# Side-chain choices in a minibinder for a Chloroflexota response regulator

The target is a response regulator from Chloroflexota, or possibly one domain of it.

Target sequence: MPNILIAEDEPDLRDFLREELVEAGFTVTAVNNGADAVVAATENQIDLFLLDMLMPGLDGIQTIKVLRKIMPQTPIIGLTGYVGRGYMAEAANYNVTCLSKPIKIDDLVAEIKREL

Starting binder sequence: SKKLTLAELERLLADLKAIYEKQDAEAKAAGVSPEELRRFMETHSNQYTKFEIAFTRIWEAQQ

Backbone model:
Amino acid sequence: MPNILIAEDEPDLRDFLREELVEAGFTVTAVNNGADAVVAATENQIDLFLLDMLMPGLDGIQTIKVLRKIMPQTPIIGLTGYVGRGYMAEAANYNVTCLSKPIKIDDLVAEIKREL
Amino acid sequence: SKKLTLAELERLLADLKAIYEKQDAEAKAAGVSPEELRRFMETHSNQYTKFEIAFTRIWEAQQ
């Protein structure tokens, strides 16, 4: 089963996404910041990263930069709140597609399958 | 397919350290309590140590 890493600092959303992706047939590694996303990526087999773009500490763009260096082939999907066109444009420079919050699970699962 | 060189790993670590040092300085300038600042900096130091270990493992696995 593909292992999805979720980095999301809001605990209710993080738990909701974990539960929905497990229901959809994925395994999930969940962290609450970008630094732990990078560390977990070196400790686990991660098939796709799902990153909130606005996180305290290492933010989504900074996390993408590190992951592109250490795991250049692993797909990354960004999550943005509000119309985050700046984050979407910046993520696109790294070939990262962003989905807007609130997250529609069917759209998220479809994008994950498209990237895998 | 692409291997990380030791120089690239050292640069990644230096970049991460700079990010944490900037955030530590910003927290200090924002006037957080000395106790909050100490915990914040300790968190960053612990995360940096984890990065060093993790990146060393990546480099060793590529050899």

All structures and binding effects described here are inferred by computation rather than observed in experiments.

## Helix 1 and helix 2 against the target

The first design carries Y20E, in helix 1, and with it the binder's predicted hold on the target loosens. Binder Y20 only grazes target A35, yet with glutamate there the complex has no reliable modelled arrangement. So faint a contact hardly explains the loss. The ring may help to shield the interface or support the binder's fold, which a charged side chain would do poorly. The starting design remains the running best.

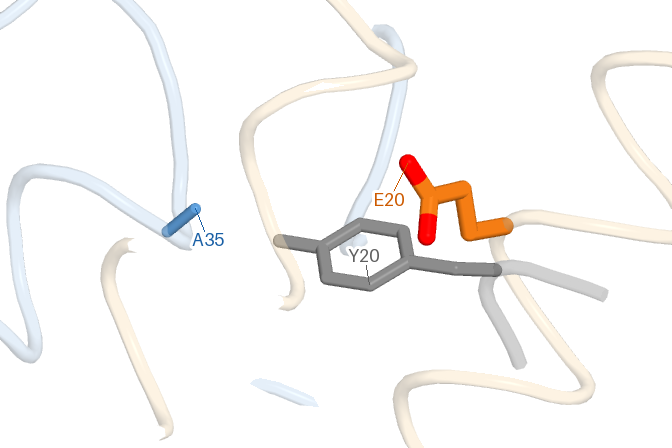
Y20E beside target A35, with the old side chain in gray, the new one in orange and the target in blue. Throughout, dashed lines are the polar contacts of just the one model drawn; some don't hold up in repeat predictions, and the text doesn't count them.

If the binder instead receives A54L, in helix 2, it is expected to bind less strongly. Binder A54 rests against target T42, whereas the leucine design cannot be placed with confidence. Alanine lets a helix approach another surface closely, so a plausible reading is that this spot has too little room for leucine.

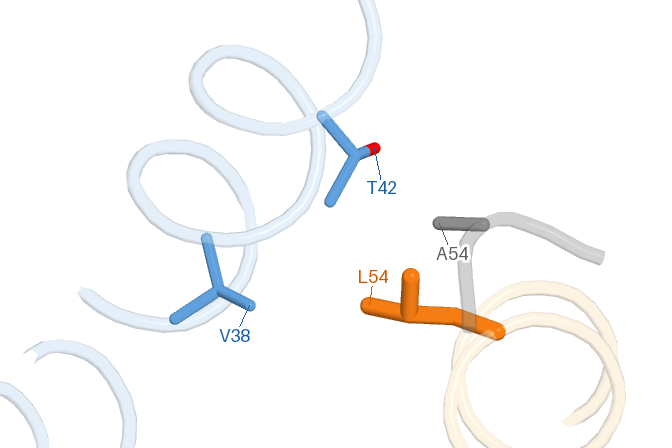
A54L with target V38 and T42.

The next design combines I19E+A54S, one substitution in each helix, and the pair seems to hurt predicted binding. Beforehand, binder I19 lies against target L58 and Q62, and binder A54 against target T42; afterwards, no dependable binding geometry emerges. Both substitutions put polar groups where nonpolar ones made contact, which may carry a cost in shedding water. Their separate effects cannot be told apart here.

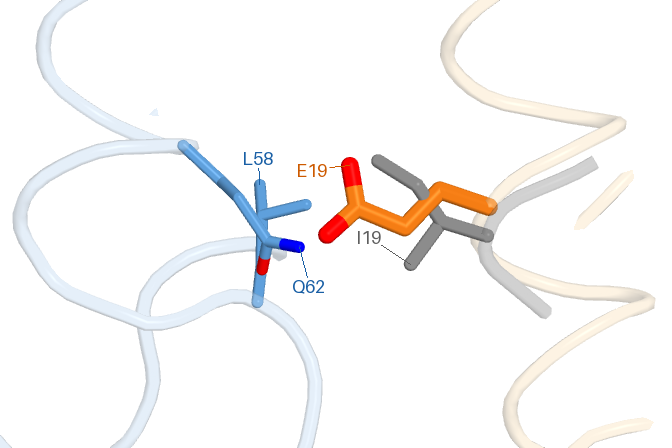
I19E with target L58 and Q62, the variant overlaid on the earlier design's pose.

F51R, in helix 2, is predicted to render the binder far less potent at binding the target. The ring of binder F51 covers target A35, V38 and V39, a nonpolar patch on a helix. With arginine, the binder's placement becomes uncertain. This patch probably offers nothing to compensate for taking a positive charge out of water.

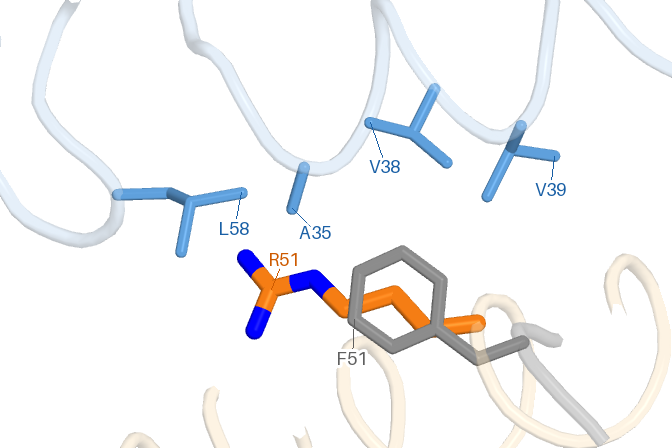
F51R overlaid on the earlier design's pose, with target A35, V38, V39 and L58.

With F51Y at the same position, computed affinity improves greatly over the running best. Binder Y51 keeps the contacts with target A35 and V38, exchanges target V39 for L58, and forms a hydrogen bond to the backbone of target A35. Elsewhere, binder Y20 now meets target G57 and L58, and binder K50 meets target A35, while binder A54 leaves target T42 and binder F55 leaves target V38.

Tyrosine preserves a nonpolar ring while adding a hydrogen-bonding group. The gain may come from the new bond, from the shifted packing around it, or from both. F51Y is carried forward into the running best.

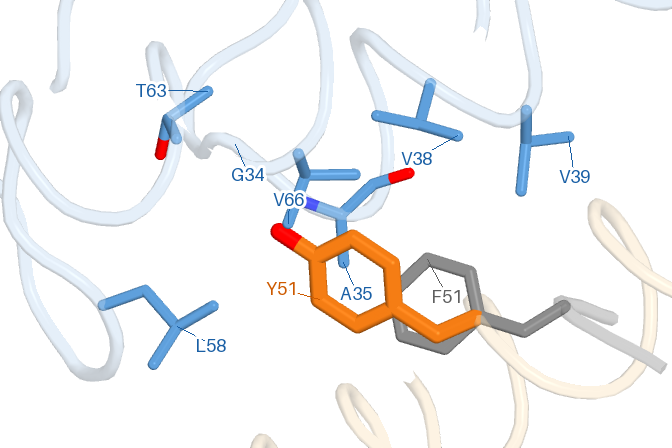
F51Y among target residues including A35, V38, V39 and L58.

## Around target A35 and L58

With I19Q added to the running best, the modelled hold on the target loosens sharply. Binder I19, in helix 1, contacts target L58 and Q62, and the glutamine design has no well-defined bound position. Glutamine is uncharged, and here it is the only substitution. Read alongside the earlier design containing I19E, this suggests that position 19 needs a nonpolar surface against target L58, and that merely avoiding charge is not enough.

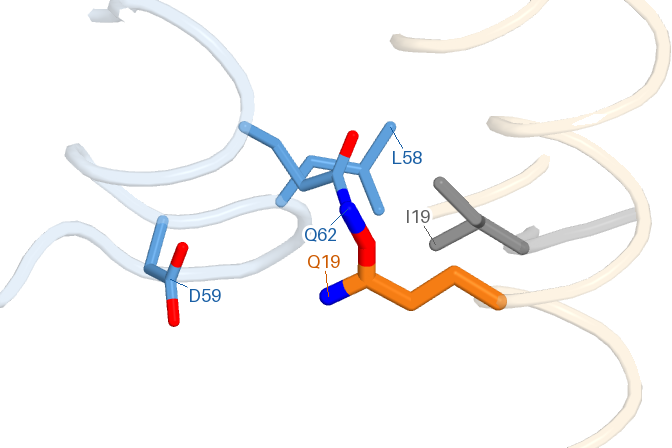
I19Q with target L58, D59 and Q62.

If the binder takes Q47R, in helix 2, it is predicted to bind much less strongly. In the running best, binder Q47 touches target A35 and donates a hydrogen bond to the backbone of target P56. The arginine design yields no trustworthy complex. Arginine can also donate hydrogen bonds, but its extra length and charge may be incompatible with a site that accommodates a neutral amide.

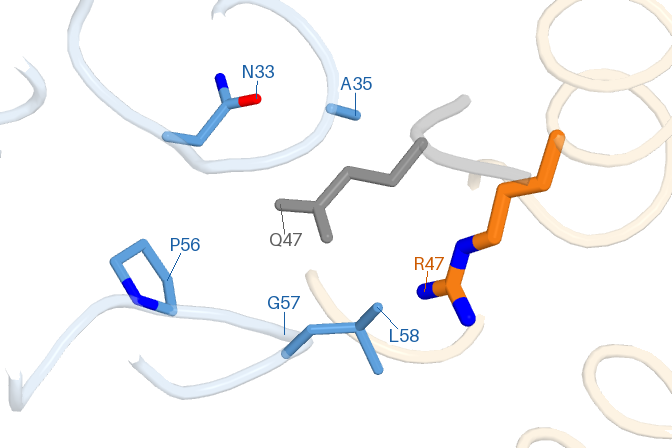
Q47R superimposed on the earlier design's pose, with target N33, A35, P56, G57 and L58.

Y51W seems to hurt predicted binding severely. Binder W51 retains the tyrosine's contacts with target A35, V38 and L58 and reaches target V66, but the hydrogen bond to the target A35 backbone is gone. Binder L16 also loses target V66, and binder K50 loses target A35 and V39. The larger ring probably makes room for itself at its neighbors' expense, which is why a substitution has to be judged across the whole interface.

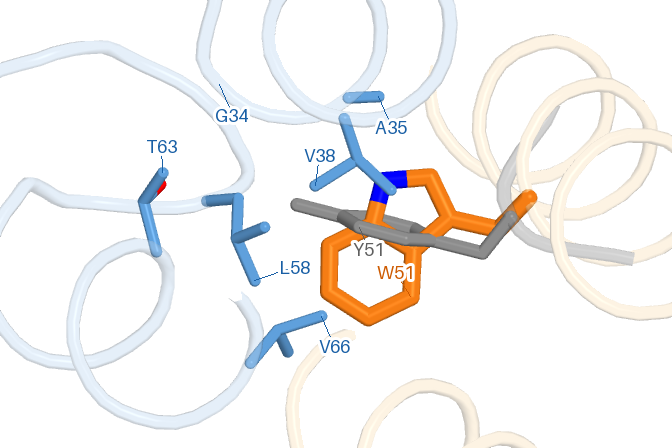
Y51W among target residues including A35, V38, L58 and V66.

## Along target V66, K69 and I70

L4W, in the loop before helix 1, renders the binder a less potent partner in the prediction. Binder L4 touches target I70, and tryptophan extends this contact to target K69. However, binder Y51 loses its hydrogen bond to the target A35 backbone, and binder I58 separates from target T42. One interpretation is that bulk at this edge shifts the binder enough to disturb helix 2.

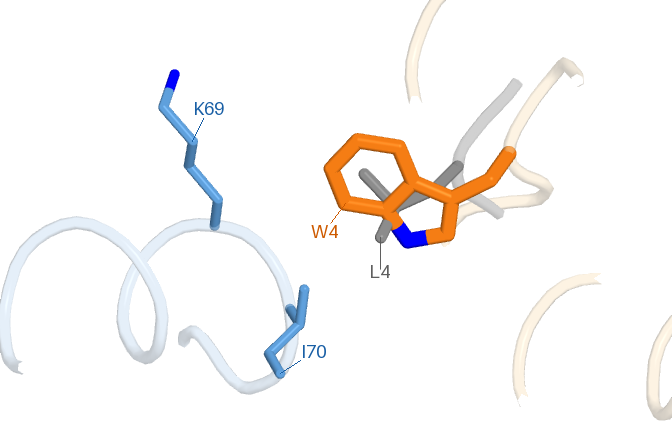
L4W with target K69 and I70.

For L12F, in helix 1, computed affinity falls far below that of the running best. Binder L12 lies against target K69, a residue whose long hydrocarbon stem can support nonpolar packing. No convincing bound arrangement is found for the phenylalanine design. Since both side chains are hydrophobic, the likely difficulty is the size and rigid shape of the ring, either at the interface or within the binder.

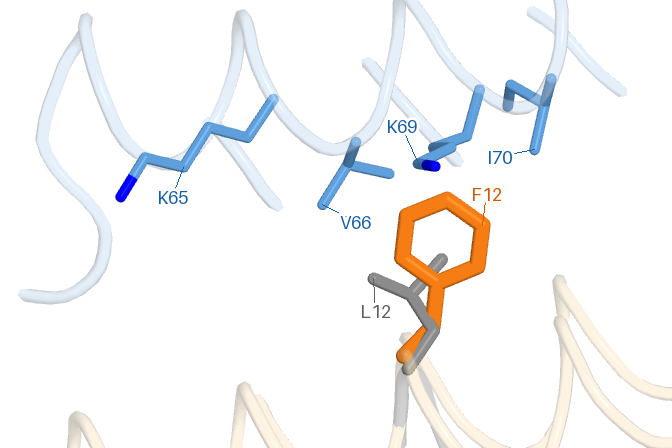
L12F with target K65, V66, K69 and I70.

With Y51L+F55L, on successive turns of helix 2, the predicted hold on the target tightens. Binder L51 keeps target A35 and V38 but gives up target L58 and the backbone hydrogen bond. Binder L55 contacts target V66 and I70, as the phenylalanine did. Binder A54 regains target T42, while binder L4 loses target I70 and binder K50 loses target A35 and D36.

Replacing two rings with smaller side chains may let helix 2 settle more snugly, although neither substitution can be credited alone. The hydrogen bond at position 51 is evidently dispensable in this combination. Both leucines are carried forward into the running best.

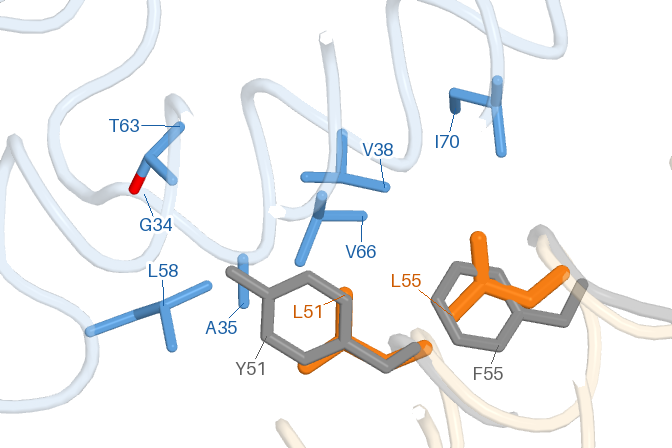
Y51L+F55L among target residues including A35, V38, L58, V66 and I70.

## The rim and the center of the interface

If this binder is given Q23R, in helix 1, it is expected to bind about as strongly as before. Binder Q23 sits against target G57 and hydrogen bonds to its backbone. Arginine keeps that bond and trades the packing for a hydrogen bond to target Q62, while binder I58 loses target I70. These changes may offset one another, and an exposed hydrogen bond often adds little because water competes for it. Q23R is not kept.

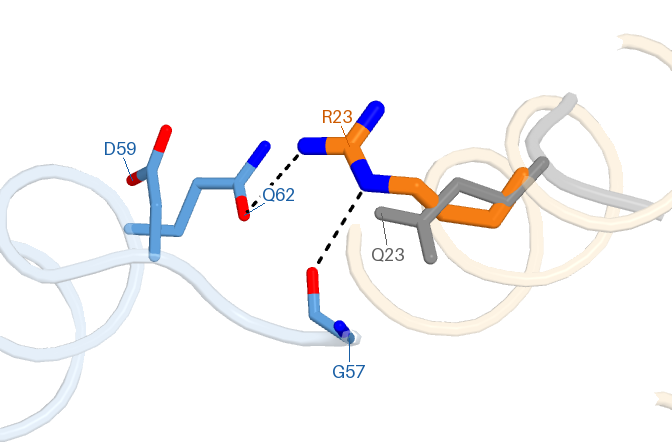
Q23R with target G57, D59 and Q62.

L4F seems to matter little for predicted binding. In the running best, binder L4 has no persistent contact with the target, and phenylalanine gains one with target K69. Both aromatic residues tried in this loop therefore reach that lysine without benefit, though on different backgrounds, which suggests that the contact is worth little. The running best keeps L4.

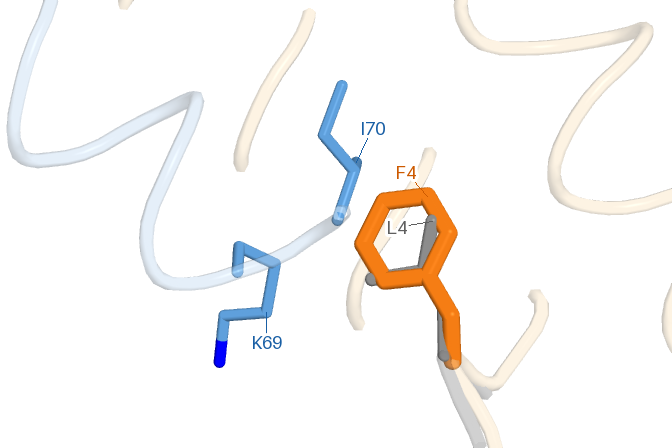
L4F with target K69 and I70.

L51K is predicted to make the binder much less potent at engaging the target. Binder L51 nestles against target A35 and V38, whereas the lysine design has no clear docking position. The result echoes F51R. Both basic side chains have hydrocarbon stems, but these apparently cannot make up for bringing a charged tip into the nonpolar center, even with target D36 nearby.

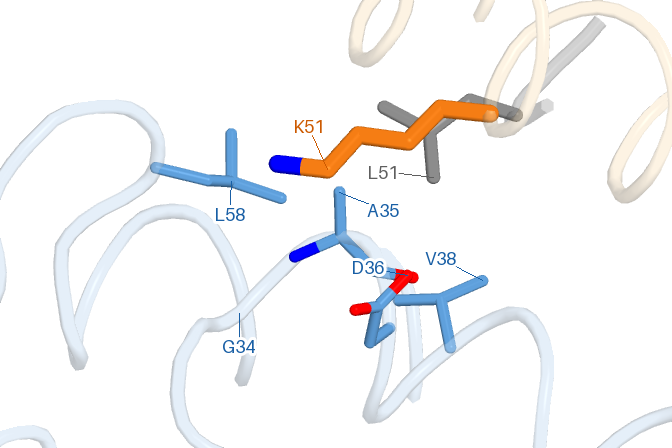
L51K overlaid on the earlier design's pose, with target G34, A35, D36, V38 and L58.

With Q23L, computed affinity stays at about the level of the running best. Leucine still touches target G57, but the glutamine's hydrogen bond to that backbone disappears, as does the contact between binder Y20 and target G57. Amide, basic and nonpolar side chains thus fare similarly at binder position 23, implying that its hydrogen bond contributes little net binding. Q23 stays in the running best.

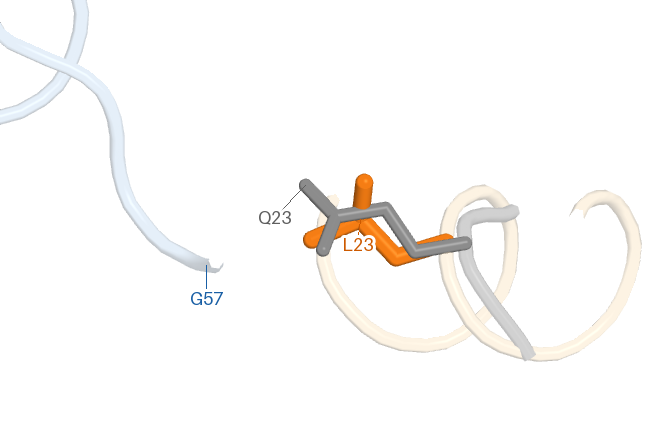
Q23L beside target G57.

## Along helix 1 and toward the end of helix 2

With E10D, the modelled hold on the target is essentially unchanged. Neither glutamate nor aspartate at this helix 1 position makes a lasting target contact, and the negative charge is preserved. Binder I58 does lose its contact with target I70, with no obvious structural link to the substitution. An individual modelled contact can evidently vanish without changing the outcome. E10D is not carried forward.

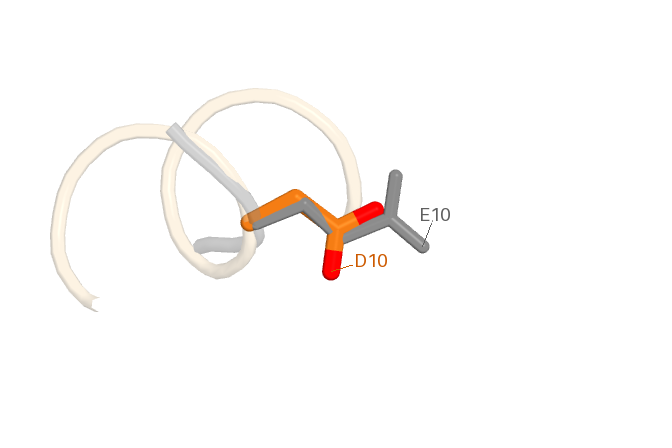
E10D, with no target residue near enough to be drawn.

If the binder receives L16I+Y20F, both in helix 1, it is predicted to bind less strongly. Binder L16 spans target L58 and V66, whereas isoleucine reaches only target L58. Binder F20 touches target G57, as the tyrosine did. Elsewhere, binder L12 gains target K69 and binder A54 loses target T42. Isoleucine branches closer to the backbone and may fill the space less well, but the missing tyrosine hydroxyl could also matter. The design does not separate these explanations, and neither substitution is kept.

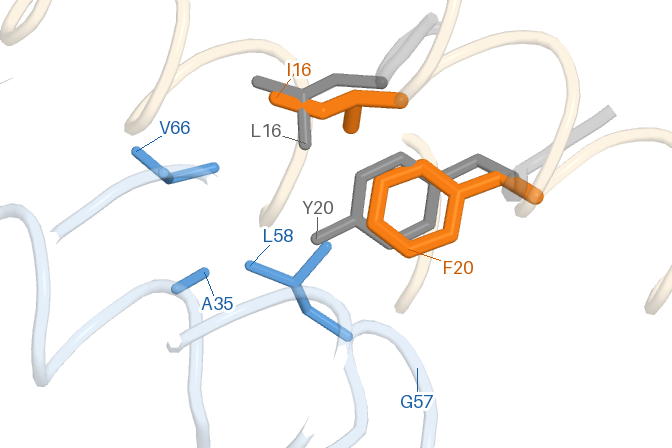
L16I+Y20F with target A35, G57, L58 and V66.

I58F, near the end of helix 2, seems to help predicted binding. Binder F58 contacts target T42 and I70, the same partners as the isoleucine, and binder L55 now also reaches target V38. The broader ring may fill the space between the two target helices more fully and adjust the packing next to it. I58F joins the running best.

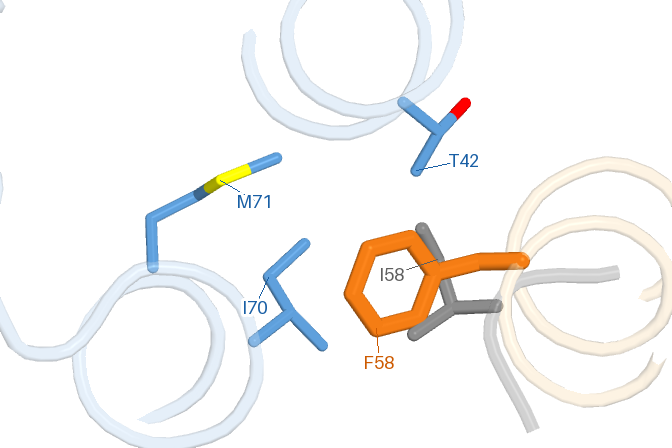
I58F with target T42, I70 and M71.

## The whole interface

The best design overall differs from the start by F51L+F55L+I58F. It is predicted to bind far better than the starting design, and its interface is modelled with confidence.

Final binder sequence: SKKLTLAELERLLADLKAIYEKQDAEAKAAGVSPEELRRFMETHSNQYTKLEIALTRFWEAQQ

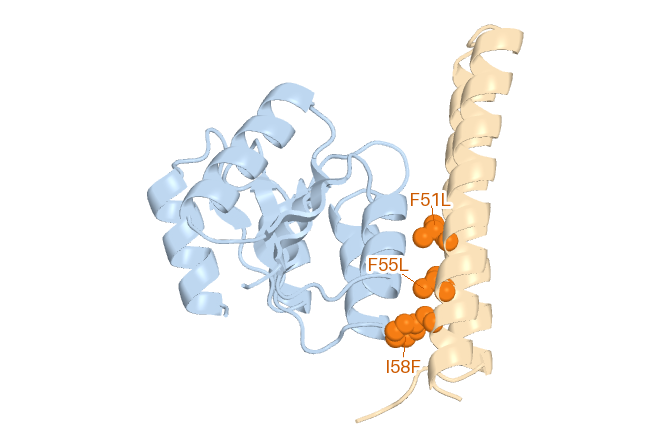
The final complex, with the target in pale blue, the binder in pale orange and the side chains of F51L+F55L+I58F as orange spheres.

The predictions favor a closely fitted, mostly nonpolar face. On binder helix 2, L51 meets target A35 and V38, A54 meets target V39 and T42, L55 meets target V38, V66 and I70, and F58 meets target T42 and I70. The preferred combination is leucine at both 51 and 55, a small side chain at 54 and an aromatic ring at 58. Tyrosine is also favorable at binder position 51 when 55 is phenylalanine.

On binder helix 1, the predictions favor retaining L12 against target V66, and L16, I19 and Y20 around target L58. Among the binder's polar residues, neutral Q47 is preferred to arginine. Binder K50 forms a modelled salt bridge with target D36, although no substitution tests its value. Binder position 23 accepts varied chemistry, and position 10 accepts either acidic residue.

The changes to avoid in the binder, according to these predictions, are positive charge at 47 or 51, polar side chains at 19, glutamate at 20, and excess bulk in the form of tryptophan at 4 or 51, phenylalanine at 12 or leucine at 54. This target appears to reward nonpolar side chains whose size matches the space at each position.